Student: What chemical problem does this site on the DUF4286 domain-containing protein from Bdellovibrio pose for a nanobody?

The target sequence is: MVTYIVQLAVRWETYPEYVEWLKNEHIAEVLALPGFIKAELCLRKGGAMEASSKDVKIIYTLKDEDAIKTYMSEYAMQMREKGLEKFSGQFSAQREVWLETINFTSK

The starting nanobody is: EVQLVESGGGLVQPGGSLTLSCAASGFTSSIFLMAWYRQAPGKKRELVAFILDNGLKLYMDSVKGRFTISRDNAKNSVYLQMNSLRAEDTAVYYCAAEASGEAYPSWGQGTLVTVSS

Predicted structure:
Amino acid sequence: MVTYIVQLAVRWETYPEYVEWLKNEHIAEVLALPGFIKAELCLRKGGAMEASSKDVKIIYTLKDEDAIKTYMSEYAMQMREKGLEKFSGQFSAQREVWLETINFTSK
Amino acid sequence: EVQLVESGGGLVQPGGSLTLSCAASGFTSSIFLMAWYRQAPGKKRELVAFILDNGLKLYMDSVKGRFTISRDNAKNSVYLQMNSLRAEDTAVYYCAAEASGEAYPSWGQGTLVTVSS
Repeated sequence: MVTYIVQLAVRWETYPEYVEWLKNEHIAEVLALPGFIKAELCLRKGGAMEASSKDVKIIYTLKDEDAIKTYMSEYAMQMREKGLEKFSGQFSAQREVWLETINFTSK
Repeated sequence: EVQLVESGGGLVQPGGSLTLSCAASGFTSSIFLMAWYRQAPGKKRELVAFILDNGLKLYMDSVKGRFTISRDNAKNSVYLQMNSLRAEDTAVYYCAAEASGEAYPSWGQGTLVTVSS
């Protein structure tokens, strides 16, 4: 299993629309790509208007290294362009890739 | 103002070696990902290798074992050591860099690698 993490800082004015776009459109489009298994959307509970941005994290689980290679090679740019088309200048992103993920479950 | 400058391309015989270099300047934050892509005539641009700021590397299967990616974070530079070159490695090689906090990578203008007997 490979883990792909997208950490976003979204302008507070845009945050509600951005999160709705993730929930209703973007995450589903990414999950339809080859080798994507699941996604977890991590949202902060509550929020202070004092911050200029709010954090959003998406954690994708992919099947293997071939899936992340395919994503980076063939799909990543077009998926990122969709976000830039709607929200240019209103968010920033940091990304991580973990080539080996070991899951632990209670019971 | 962000610039990526590739160097090291040229003509080489099959089985030969080349080292590509790419120097990034003008970035205001750390560079998360540096990568090499290539585009042969009539083909799509394809990923060759990438390297993350934490040292994680990934290679396409066609170059694995022959190519080595490395980076110097202090110089914001990425390198591609290409050994055992084959005719199918002939392409324009592009450097790409993605800074922390950026949503889209920056690209160099490319350097031509020709592998010909």

Tutor: The site spans helices and a strand, mixing greasy side chains with charged ones and polar backbone. A binder has to cover the greasy parts without leaving buried polar groups unpaired. All the structures and binding outcomes here come from computation, not measurement. Numbering runs sequentially along each chain and follows no antibody scheme.

Student: What happens when the binder's CDR3 takes the edit serine 100 to asparagine?

Tutor: The variant ranks better and becomes the baseline. Serine rests against the target's Gln94. Asparagine keeps that contact and adds a hydrogen bond to the backbone of target Arg95. Its longer reach probably helps, even though binder Glu98 loses its salt bridge to that arginine.

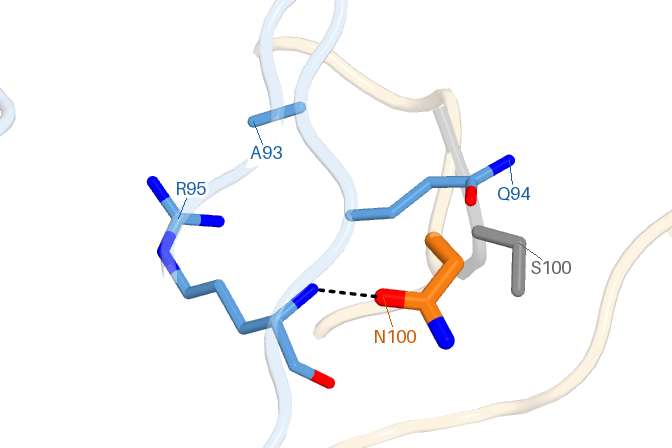
Serine 100 to asparagine, with the old side chain gray, the new one orange, and target Ala93, Gln94 and Arg95 blue. Here and below, any dashes link polar atoms that lie close in one sampled model; the text counts only contacts that most of the models share.

Student: And phenylalanine 50 to glycine, in CDR2?

Tutor: The predicted effect is large and positive, so glycine is carried forward. The ring lies against target Met72 and Ser73, whereas glycine makes no steady contact, and binder Leu58 now reaches Met72. Removing the ring may let its neighbours settle, but the contacts hardly explain so large a gain.

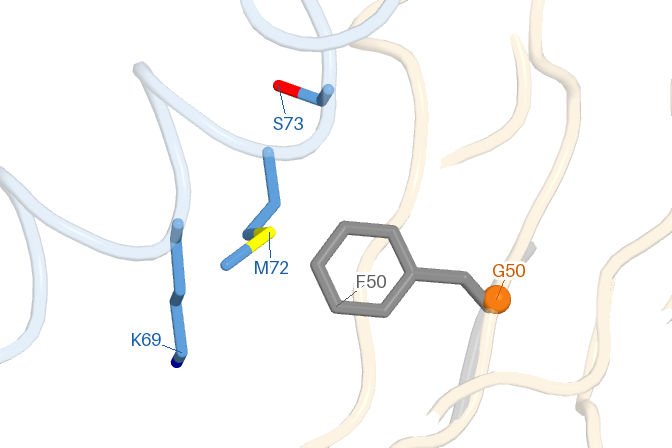
Phenylalanine 50 to glycine, beside target Lys69, Met72 and Ser73.

Student: How does asparagine 100 to tryptophan fare?

Tutor: It ranks far worse, and asparagine stays. Tryptophan touches target Gln94 and Glu96 but gives up the hydrogen bond to the Arg95 backbone. This stretch of strand seems to suit a slim polar partner more than a bulky ring.

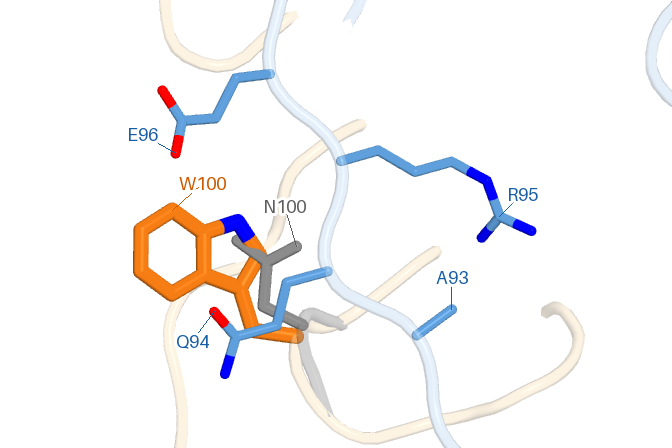
Asparagine 100 to tryptophan, along target Ala93, Gln94, Arg95 and Glu96.

Student: What about leucine 58 to tyrosine in CDR2, together with asparagine 100 to glutamine?

Tutor: The pair ranks better, and both edits enter the baseline. Tyrosine keeps leucine's contacts with target Lys69 and Met72 and extends to Ser73. Glutamine, also an amide, preserves the contact with target Gln94 and the bond to the Arg95 backbone. Elsewhere, binder Leu56 meets target Ile68 and binder Glu98 regains its bridge to Arg95, while binder Phe32 leaves Met72. Neither edit can take the credit alone.

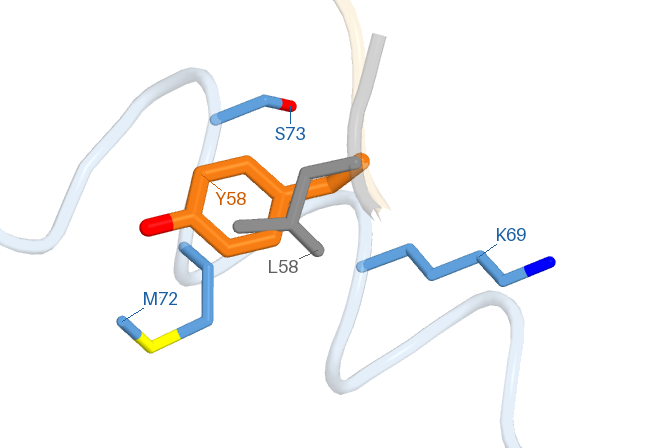
Leucine 58 to tyrosine, beside target Lys69, Met72 and Ser73.

Student: Suppose tyrosine 58 to tryptophan comes with glutamate 102 to glycine, in CDR3.

Tutor: That variant ranks worse and is set aside. Tryptophan covers the same target residues as tyrosine, and position 102 only grazes the strand either way. Binder Phe32 gains target Met72 and binder Pro105 replaces binder Tyr37 against target Met77, but binder Ala103 loses target Phe91. These mixed shifts single out neither edit.

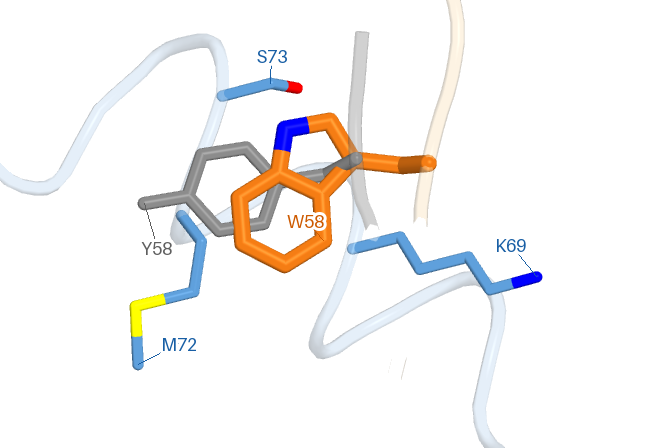
Tyrosine 58 to tryptophan, beside target Lys69, Met72 and Ser73.

Student: What comes of phenylalanine 32 to proline in CDR1, plus leucine 56 to phenylalanine in CDR2?

Tutor: The predicted effect is strongly negative, so neither is kept. In the baseline, Phe32 lies over target Arg95, Glu96 and Val97, while Leu56 nestles among target Glu65, Ile68, Lys69 and Leu99. The variant cannot be placed reliably on the target, so its contacts are unknown. Proline could distort its loop, the new ring could crowd its neighbours, or both.

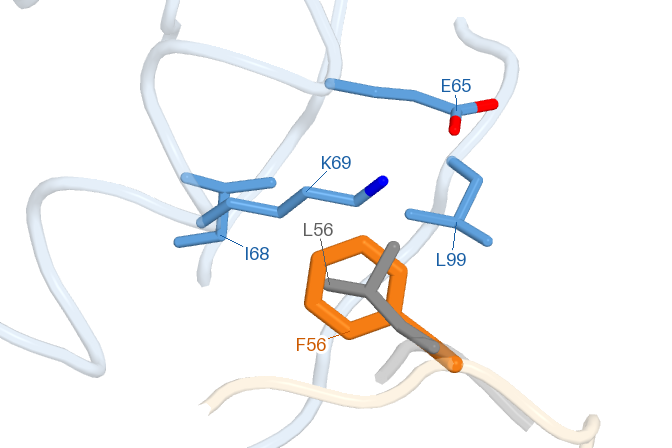
Leucine 56 to phenylalanine, with target Glu65, Ile68, Lys69 and Leu99.

Student: And lysine 57 to threonine, also in CDR2?

Tutor: The ranking is essentially unchanged, and lysine remains. Either side chain merely brushes target Lys69, which may be why removing the charge matters little. A new contact between binder Pro105 and target Met77 brings no evident benefit.

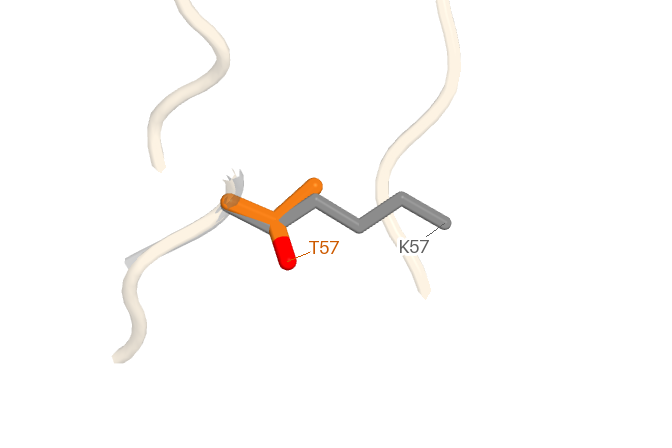
Lysine 57 to threonine, with no target residue near enough to draw.

Student: What does asparagine 54 to serine do in that loop?

Tutor: It ranks worse, so the baseline holds. Asparagine hydrogen-bonds to the backbone of target Val97, while the shorter serine only skims Val97 and Leu99. Binder Trp107 gains a contact with target Met77. One variant cannot tell us whether the missing bond causes the drop.

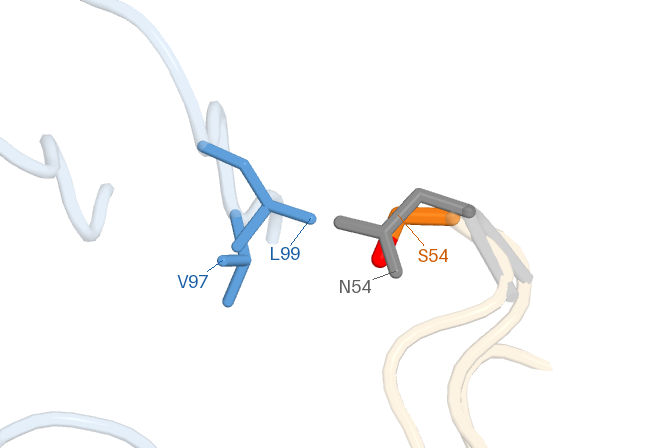
Asparagine 54 to serine, near target Val97 and Leu99.

Student: What about glycine 50 to phenylalanine, reversing the earlier edit?

Tutor: Here the predicted effect is positive, and the ring rejoins the baseline. It covers target Met72 and Ser73, where glycine offers nothing steady, and binder Phe32 regains Met72. Meanwhile binder Tyr37, Leu56 and Tyr58 lose target Met77, Ile68 and Lys69, respectively. Positions 58 and 100 have changed since the ring's removal, so its value apparently depends on the surrounding sequence.

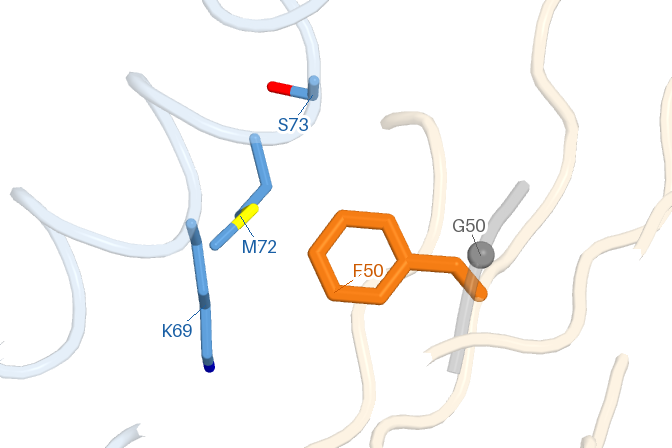
Glycine 50 to phenylalanine, beside target Lys69, Met72 and Ser73.

Student: How does tyrosine 58 to threonine compare?

Tutor: Threonine ranks worse, leaving tyrosine in place. The ring leans on target Ser73, whereas threonine touches Lys69 instead, and binder Asn54 loses target Leu99. Tyrosine's size may fit this helix face more comfortably than a short, branched side chain does.

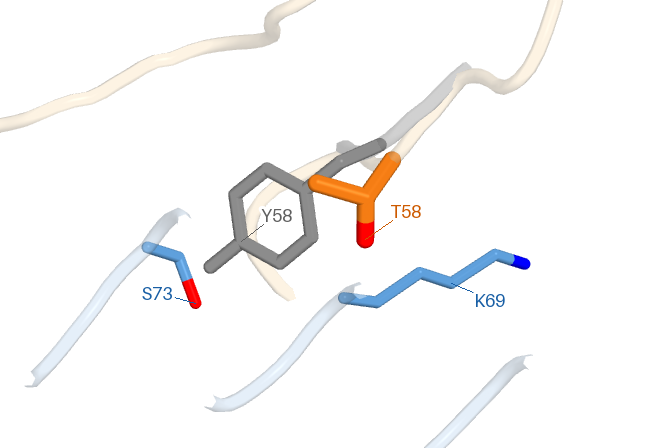
Tyrosine 58 to threonine, beside target Lys69 and Ser73.

Student: And asparagine 54 to glycine?

Tutor: The predicted effect is neutral, and asparagine is retained. Glycine gives up both the bond to target Val97 and the contact with Leu99, so that bond looks dispensable, and its loss alone cannot explain serine's result. Glycine's backbone freedom might compensate.

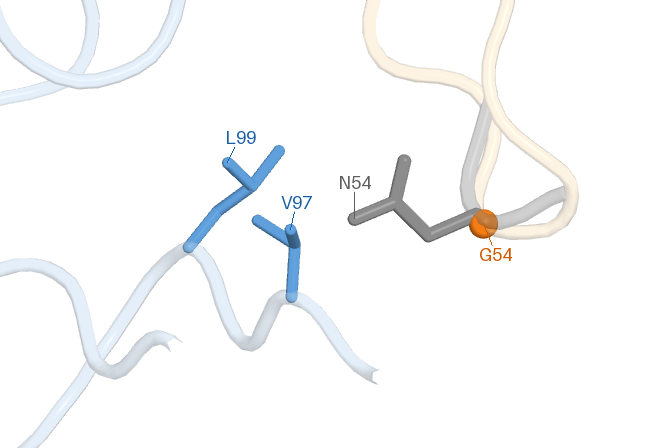
Asparagine 54 to glycine, near target Val97 and Leu99.

Student: What follows from phenylalanine 50 to tyrosine?

Tutor: This variant ranks worse and is dropped. The ring still meets target Met72 and Ser73, and its hydroxyl adds a hydrogen bond to the Lys69 backbone. However, binder Phe32 loses target Glu96 and binder Leu56 loses target Glu65. Accommodating the hydroxyl may cost more than the bond returns.

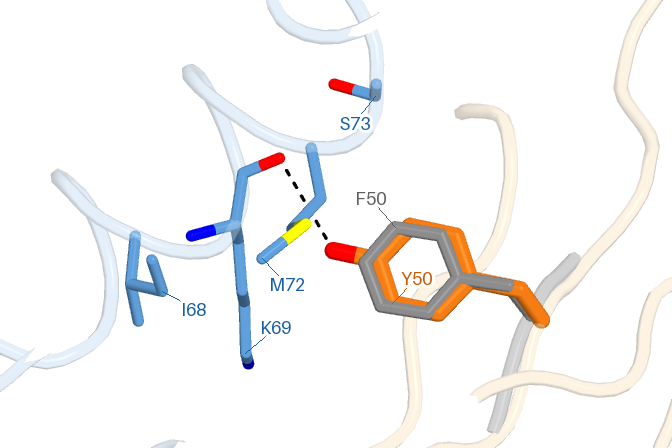
Phenylalanine 50 to tyrosine, with target Ile68, Lys69, Met72 and Ser73.

Student: Where does asparagine 54 to tryptophan land?

Tutor: It ranks worse than the baseline, which stands. In place of asparagine's bond to target Val97 and contact with Leu99, tryptophan makes only a glancing touch on Val97. The large ring seems to find nowhere useful to sit.

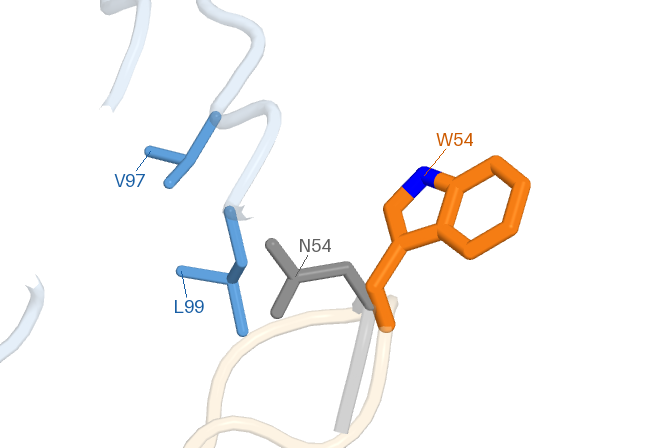
Asparagine 54 to tryptophan, near target Val97 and Leu99.

Student: What about leucine 56 to asparagine?

Tutor: The variant ranks far worse, so leucine stays. Leucine fits against target Glu65, Lys69 and Leu99, which asparagine scarcely reaches. Binder Asn54 also loses Leu99, and a regained bridge from binder Glu98 to target Arg95 does not make up the difference. Glutamate and lysine have greasy stems beneath their charged tips, so this patch probably favors a hydrocarbon partner.

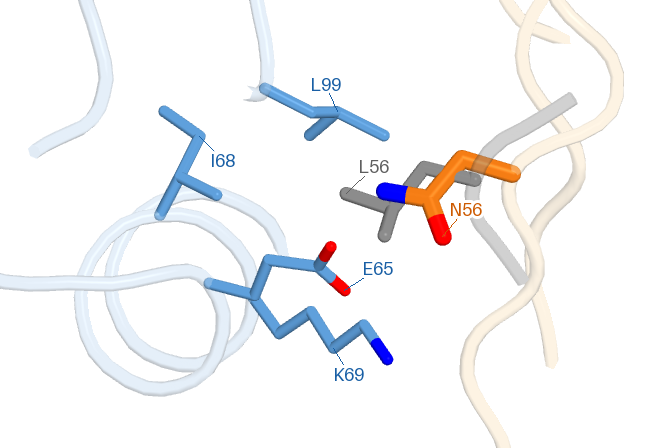
Leucine 56 to asparagine, among target Glu65, Ile68, Lys69 and Leu99.

Student: And asparagine 54 to leucine, combined with glycine 101 to leucine in CDR3?

Tutor: Together their predicted effect is negative, and neither is adopted. Leu54 touches target Val97 and Leu99 without the hydrogen bond. Leu101 keeps glycine's backbone-to-backbone bond with target Ala93 and adds contact with Gln94. Either loop might be strained, but the contacts do not show which edit is responsible.

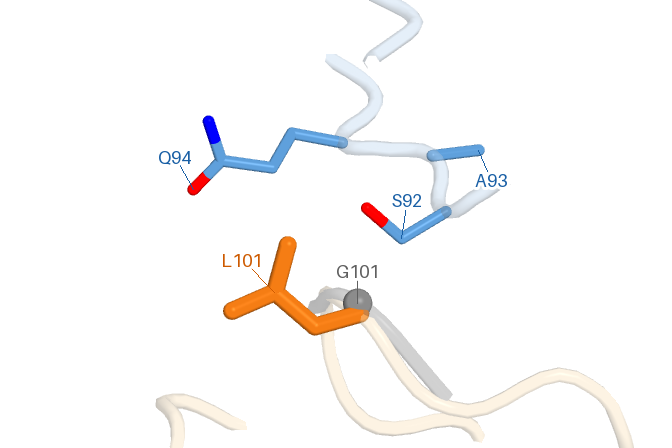
Glycine 101 to leucine, along target Ser92, Ala93 and Gln94.

Student: How does asparagine 54 to aspartate fare?

Tutor: It ranks far worse and is not kept. Aspartate still touches target Leu99 but loses the bond to the Val97 backbone. Since glycine loses that bond harmlessly, the likelier problem is a negative charge, unable to donate a hydrogen bond, beside greasy side chains and backbone oxygen.

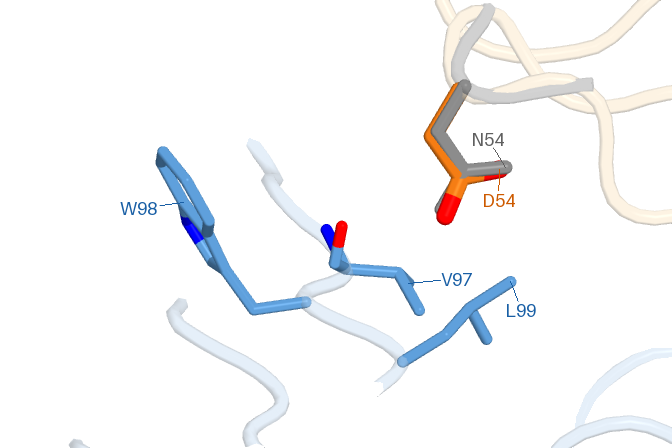
Asparagine 54 to aspartate, near target Val97, Trp98 and Leu99.

Student: Which design ranks best overall?

Tutor: The one carrying leucine 58 to tyrosine and serine 100 to glutamine, with Phe50 restored. It ranks far better than the start, and its interface is predicted with confidence.

Its sequence is: EVQLVESGGGLVQPGGSLTLSCAASGFTSSIFLMAWYRQAPGKKRELVAFILDNGLKYYMDSVKGRFTISRDNAKNSVYLQMNSLRAEDTAVYYCAAEAQGEAYPSWGQGTLVTVSS

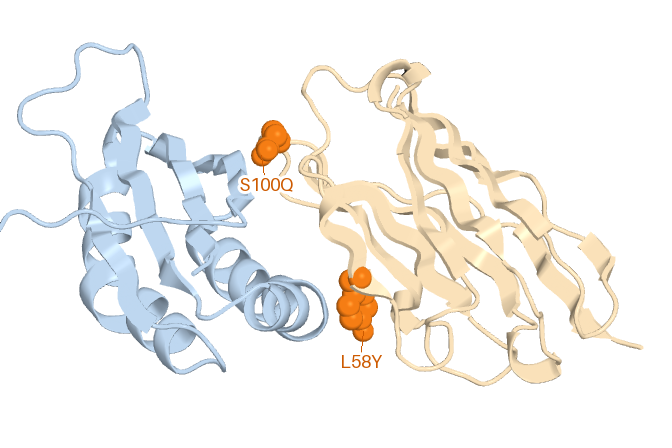
The whole final complex, with the target pale blue, the binder pale orange, and side chains that differ from the start as orange spheres.

Student: So what does this target want from a binder?

Tutor: Along the strand, the predictions favor an amide at binder position 100 that bonds to the target's Arg95 backbone. Against the helix, they favor hydrophobic leucine at 56 and tyrosine at 58, with phenylalanine at 50 once Tyr58 and Gln100 are present. Position 54 accepts asparagine or glycine.

Binder Phe32 and Leu52 also cover the strand, Gly101 pairs with target Ala93, Glu98 bridges to target Arg80, and Leu47 and Tyr104 meet target Ser73 and Leu84, though no variant isolates their contributions.

The predictions argue most strongly against tryptophan at 100, polar asparagine at 56 and negative charge at 54, and against combining Pro32 with Phe56. Serine or tryptophan at 54, threonine at 58 and tyrosine at 50 also lose ground, the last despite an extra hydrogen bond.